Recognition of an amino-acid acetyltransferase by a nanobody

The target was an amino-acid acetyltransferase from Gammaproteobacteria, or possibly one domain of it, with the sequence: MSRKKFETTRDANADDLPAIIDIIAPLEQAGVLVARNREQLARELHHFTVMEREGMLVALAALYPYKKVGDEHPSIGEIACITTHPDYRNGSRASDLLAIIEAKAKRENIDTLFVLTTQTSHWFIERGFREGELSELPEQKKALYNYQRQSKVFLKKIGAE

The site combined helices, loops and a short stretch of strand, and offered both polar and hydrophobic groups. The binder was a 122-residue nanobody, numbered here sequentially rather than by an antibody convention.

Its starting sequence was: QVQLQESGGGLVQAGDSLRLSCTTSGSTFSSLAFGWFRQAPGEEREFGASITRGGITLYADSVKGRFTISRDNAKNTVYLQMNSLKAEDTAVYYCAAGDDFGFGIAEFYRYWGQGTQVTVSS

Here is the predicted structure of the unmutated complex.
Amino acid sequence: MSRKKFETTRDANADDLPAIIDIIAPLEQAGVLVARNREQLARELHHFTVMEREGMLVALAALYPYKKVGDEHPSIGEIACITTHPDYRNGSRASDLLAIIEAKAKRENIDTLFVLTTQTSHWFIERGFREGELSELPEQKKALYNYQRQSKVFLKKIGAE
Amino acid sequence: QVQLQESGGGLVQAGDSLRLSCTTSGSTFSSLAFGWFRQAPGEEREFGASITRGGITLYADSVKGRFTISRDNAKNTVYLQMNSLKAEDTAVYYCAAGDDFGFGIAEFYRYWGQGTQVTVSS
Repeated sequence: MSRKKFETTRDANADDLPAIIDIIAPLEQAGVLVARNREQLARELHHFTVMEREGMLVALAALYPYKKVGDEHPSIGEIACITTHPDYRNGSRASDLLAIIEAKAKRENIDTLFVLTTQTSHWFIERGFREGELSELPEQKKALYNYQRQSKVFLKKIGAE
Repeated sequence: QVQLQESGGGLVQAGDSLRLSCTTSGSTFSSLAFGWFRQAPGEEREFGASITRGGITLYADSVKGRFTISRDNAKNTVYLQMNSLKAEDTAVYYCAAGDDFGFGIAEFYRYWGQGTQVTVSS
């Protein structure tokens, strides 16, 4: 089935919130996604990219921007919450979303992406991420790192040094 | 490198039960998450069930309540108990292994078995 004919990728909006919750809540309950405060999620929807097929959300992921200390504009991006609708778990939608988010990050002058995982992620390594150190996280994330769960940091440079 | 081998497939009647097994060769069973996927003739492969390293499970709606995934770290084996089988469960069943990350999404499973045929006749 041709995805291009019936699927579009766009920024999420407020109308998407119920569908986003329906997709992520079972994974949060299973412990494979970090649970998200619903009020905060609602305020942060503009950081989400969604794939829509004939009115249904089939995949989603977030890009959260962070500033370096002293910078006026964000240059570091966190990729979070990559997932698909339960009926769309086959295929390449997660890889396609990652590519779209990397392109979006470059347009917004983000030069470094990171993801937090609980273990080594070969999927991210195959896509150009390397395991990194806690010291490479934005200060806001360093403050929370050791209190919630064991996490590994994976990073990818996507711009000029 | 991890190699996966499924067993326990066969021909059964609708309403029957069947238990699939997936064994690993290699040194890292307890550090892997597992999933069962299936592919019927002429259809795309679909998610069935998955289990994390810590034993947390997720099921497709089509099998929830009928199928149970479990793991036995001492035997390096993952099981899929399939109860109340229906003709639409006819498929090749694949065991897959990877990280807990991307749970249930086929792209994130690094290792795949060759598959075992399950045929449910009415």

Most initial contacts came from the third binding loop, CDR3, which reached target residues including V32, T83, R89, S92 to S95 and H122 to F124. Every structure and binding outcome described here was computed, not measured.

The first trial changed R to Y at position 110 in CDR3, where arginine lay against target H122 and hydrogen-bonded to it. With this mutation, the predicted verdict for binding was improvement. Tyrosine touched both H122 and W123 of the target and bonded to the W123 backbone, suggesting that a ring suited this aromatic patch. The variant became the parent sequence, the best design so far and the basis for further mutation.

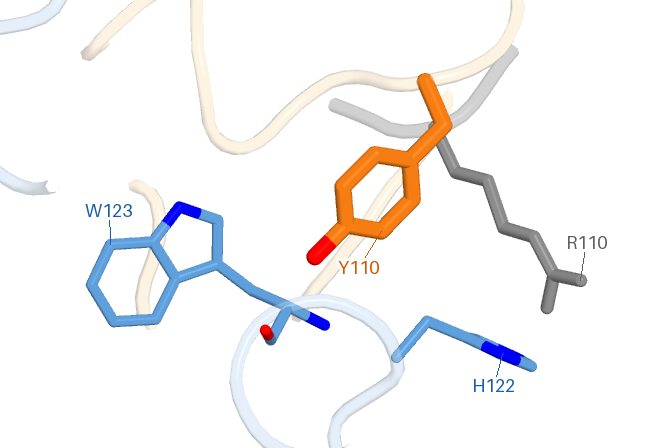
R to Y at position 110, with the old side chain gray, the new one orange and target H122 and W123 blue. Here and below, any dashes link polar atoms that lie close in one sampled model; a bond that most other predictions lack is treated as absent in the text.

The second trial changed F to V at position 103 in CDR3, whose ring rested on target L27, V32 and L33. Next to the parent sequence, the variant was predicted to bind about equally well. Valine kept only the V32 contact, so the ring's wider reach seemed dispensable. The mutation was not retained.

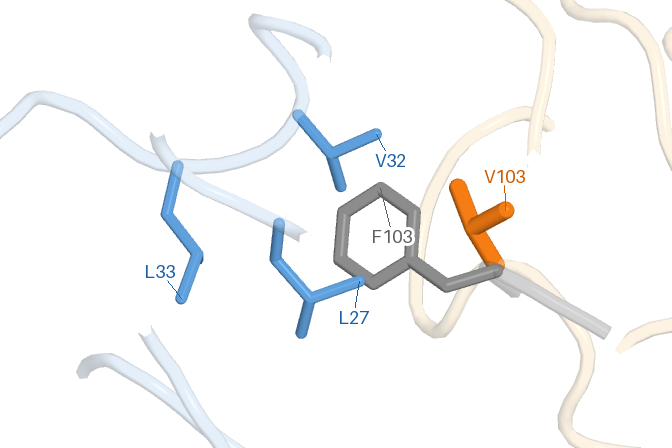
F to V at position 103, beside target L27, V32 and L33.

The third trial changed E to Y at position 107 in CDR3. Glutamate hydrogen-bonded to the target backbone at R93, A94 and S95, and to the S95 and W123 side chains. When tyrosine was introduced, predicted binding was greatly weakened, and no reliable bound arrangement emerged. The carboxylate probably capped exposed amides at the start of a helix, which a bulky, neutral ring could not do. Glutamate stayed.

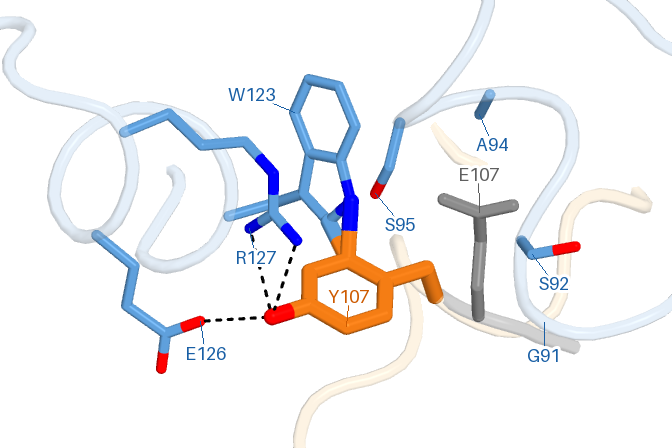
E to Y at position 107, near target S92, A94, S95 and W123.

The fourth trial changed L to Q at position 32 in the binder's CDR1, which had no lasting contact with the target. So altered, the binder was expected to bind much as before. Glutamine found no steady partner either, which probably explained the indifference, and the parent sequence stood.

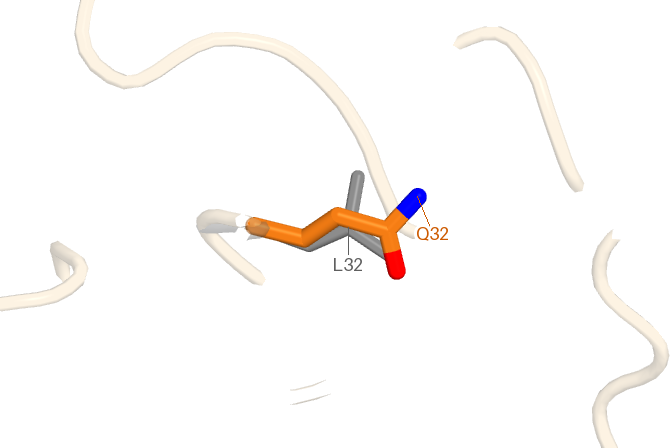
L to Q at binder position 32, with no target residue near enough to draw.

The fifth trial changed R to S at position 53 in CDR2, where arginine touched and hydrogen-bonded to target Q119. In short, the prediction was better binding. Serine preserved both interactions, although binder Y110 lost its bond to the target backbone. A short side chain may have been cheaper to immobilize, but the contacts alone did not explain the gain. The mutation was carried forward.

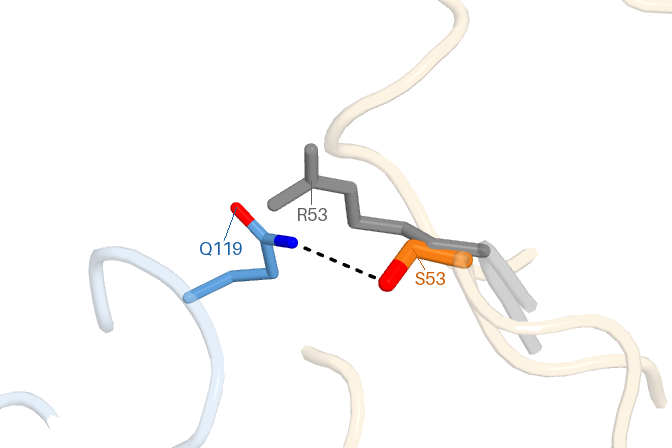
R to S at position 53, beside target Q119.

The sixth trial changed F to S at position 103, again replacing the ring on target L27, V32 and L33. The computed verdict was impaired binding. Serine made a backbone hydrogen bond to target R89 but gave up the hydrophobic contacts. Since valine had been tolerated, this patch apparently needed some nonpolar cover. The mutation was dropped.

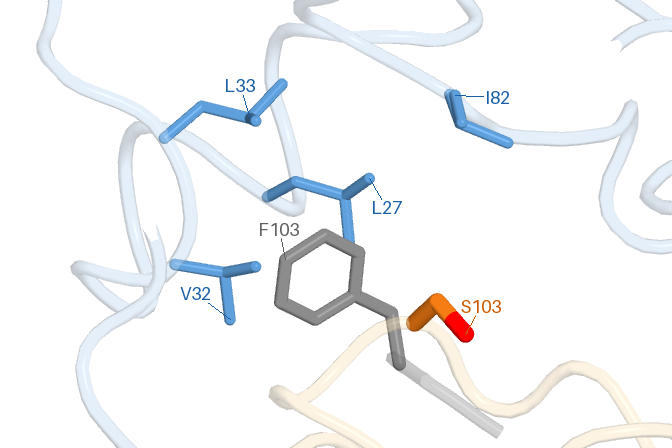
F to S at position 103, near target L27, V32, L33 and I82.

The seventh trial changed F to S at position 108 in CDR3, which nestled against target A94 and W123. Compared with the parent sequence, the variant was predicted to bind far worse. It could not be placed on the target with confidence, probably because a small hydroxyl left a hydrophobic space unfilled. Phenylalanine was kept.

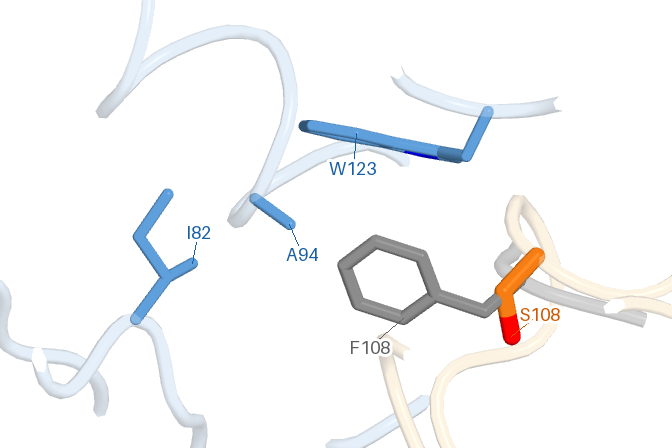
F to S at position 108, near target I82, A94 and W123.

The eighth trial changed L to I at position 58 in CDR2, which leaned on target L27. When isoleucine was introduced, modelled binding was left essentially unchanged. The contact moved to target V32, seemingly an even trade between hydrophobic neighbors, and the mutation was not adopted.

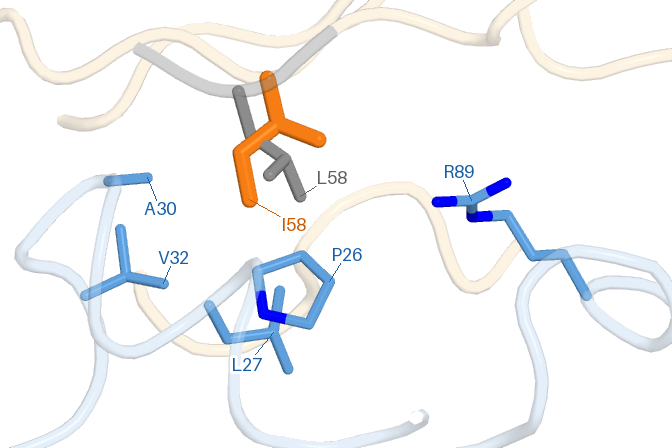
L to I at position 58, near target L27, A30 and V32.

The ninth trial combined I to T at position 56 in CDR2 with Y to F at position 110. Isoleucine touched target G31 and V32, while tyrosine now lay against H122. Carrying both mutations, the binder was predicted to bind about as readily as before. Threonine kept the same partners, and phenylalanine touched target H122 and W123. Either both mutations mattered little or their effects cancelled. The pair was set aside.

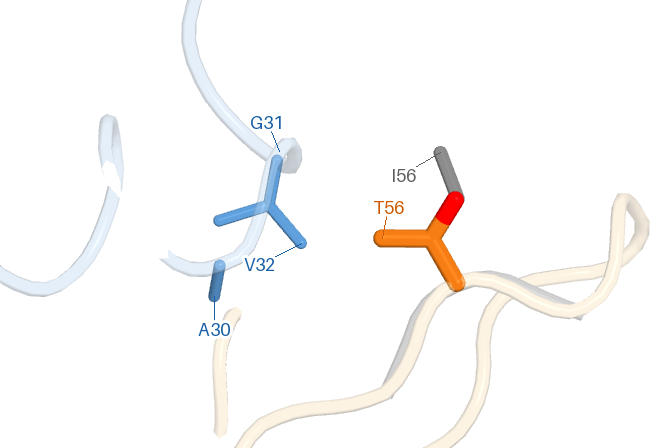
I to T at position 56, beside target A30, G31 and V32.

The tenth trial combined F to V at position 103 with Y to F at position 110. The former ring covered target L27, V32 and L33, and the latter met H122. In brief, better binding was expected. Valine touched only target V32, phenylalanine spanned H122 and W123, and binder F101 exchanged target T117 for I82. The loop may have settled more comfortably, but neither mutation could take sole credit, as each had appeared in an earlier neutral trial. Both entered the parent sequence.

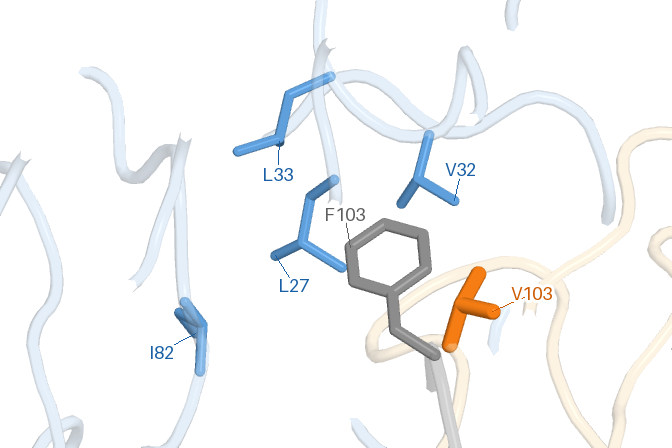
F to V at position 103, near target L27, V32, L33 and I82.

The eleventh trial changed I to M at position 105 and F to M at position 108, both in CDR3. Isoleucine rested on target T83 and T84, and phenylalanine on A94 and W123. The predicted verdict was severe impairment. Binder M105 kept its partners, but M108 lost target A94, and binder D100 lost its hydrogen bond to target T118. Flexible methionines may have braced the loop poorly, though their effects could not be separated. Neither was kept.

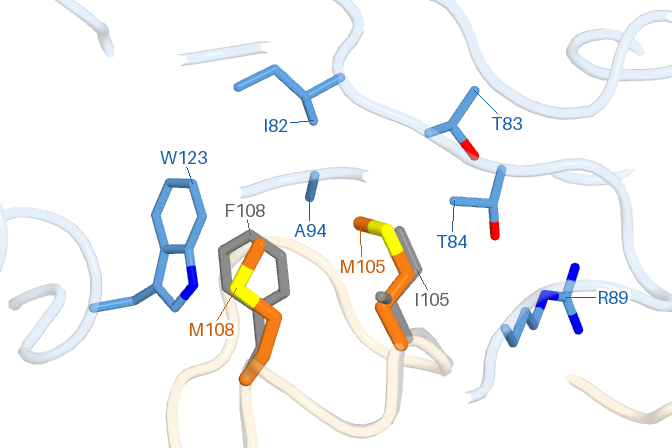
I to M at position 105 and F to M at position 108, near target T83, T84, A94 and W123.

The twelfth trial paired S to Y at position 30 in CDR1, which had no steady target partner, with E to T at position 107, which gripped the target backbone from R93 to S95. Beside the parent sequence, this variant was predicted to bind far worse. The nanobody sat differently, with Y30 still unengaged and T107 only grazing target D22 and I23. Loss of the helix cap was the likelier cause, though it was not isolated here. The parent sequence stood.

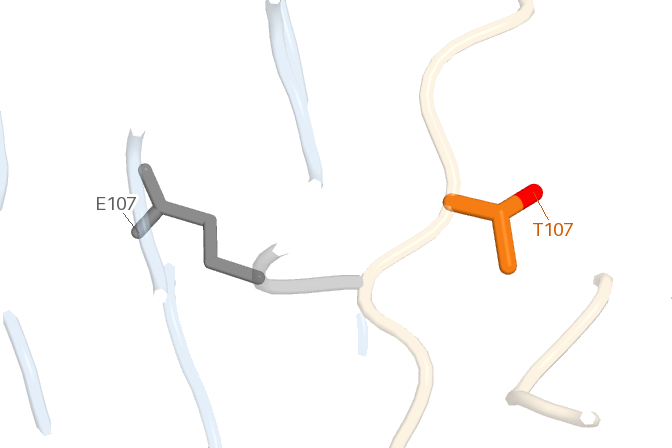
E to T at position 107 in overlaid binders, with no target residue near enough to draw.

The thirteenth trial changed F to L at position 101 and F to I at position 108. The first of these CDR3 rings contacted target I82, V115 and F124, and the second A94 and W123. When both mutations were introduced, computed binding was sharply weakened, leaving no trustworthy model of the complex. Hydrophobicity without a ring's size and shape was apparently insufficient at one or both positions. Both rings stayed.

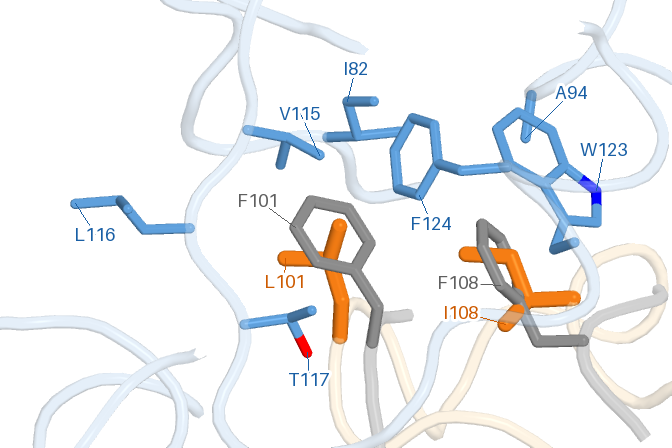
F to L at position 101 and F to I at position 108, near target I82, A94, V115, W123 and F124.

The fourteenth trial joined D to A at position 99 in CDR3 with F to T at position 108. Aspartate hydrogen-bonded to target S121 and the backbone of H122 and W123, while phenylalanine met A94 and W123. Thus modified, the binder was expected to bind far less readily. Its position on the target became uncertain, plausibly through lost hydrogen bonds, lost packing or both, and the pair was discarded.

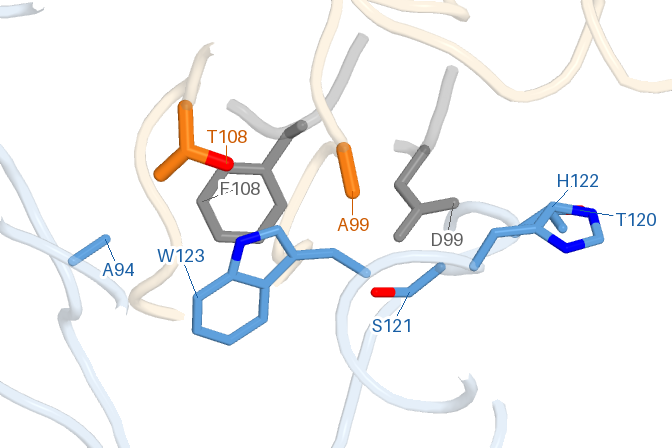
D to A at position 99 and F to T at position 108, near target A94, S121, H122 and W123.

The fifteenth trial changed only D to S at position 99, replacing the carboxylate bonded to target S121, H122 and W123. Put briefly, the prediction was far worse binding. No convincing complex was found. Aspartate probably capped the start of another target helix, a role for which serine lacked the charge and reach, and it was retained.

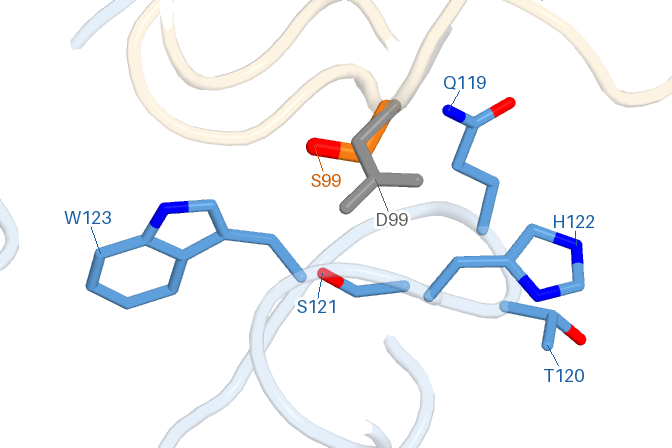
D to S at position 99, near target S121, H122 and W123.

The best design came from the tenth trial and was predicted to bind far better than the start, with a confidently modelled interface. Its net mutations were R to S at position 53, F to V at position 103 and R to F at position 110.

Its sequence was: QVQLQESGGGLVQAGDSLRLSCTTSGSTFSSLAFGWFRQAPGEEREFGASITSGGITLYADSVKGRFTISRDNAKNTVYLQMNSLKAEDTAVYYCAAGDDFGVGIAEFYFYWGQGTQVTVSS

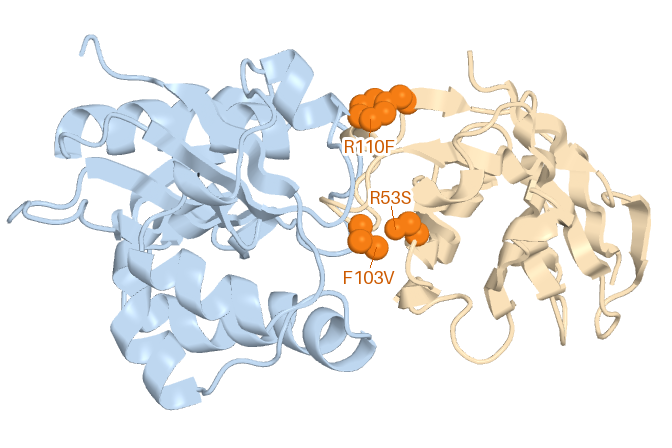
The final complex, with the target pale blue, the binder pale orange and side chains that differ from the start as orange spheres.

For this target, the predictions favored an interface carried by CDR3: carboxylates at binder positions 99 and 107 facing the starts of two helices, and phenylalanine at 108 against target A94 and W123. Binder F101 and I105 also seemed worth keeping, though each was changed only alongside position 108. Around this core, the predictions preferred serine to arginine at 53, an aromatic ring at 110 and a nonpolar residue at 103, with V103 and F110 the best pairing tried. They argued against removing either carboxylate, replacing the ring at 108, or putting a small polar side chain at 103.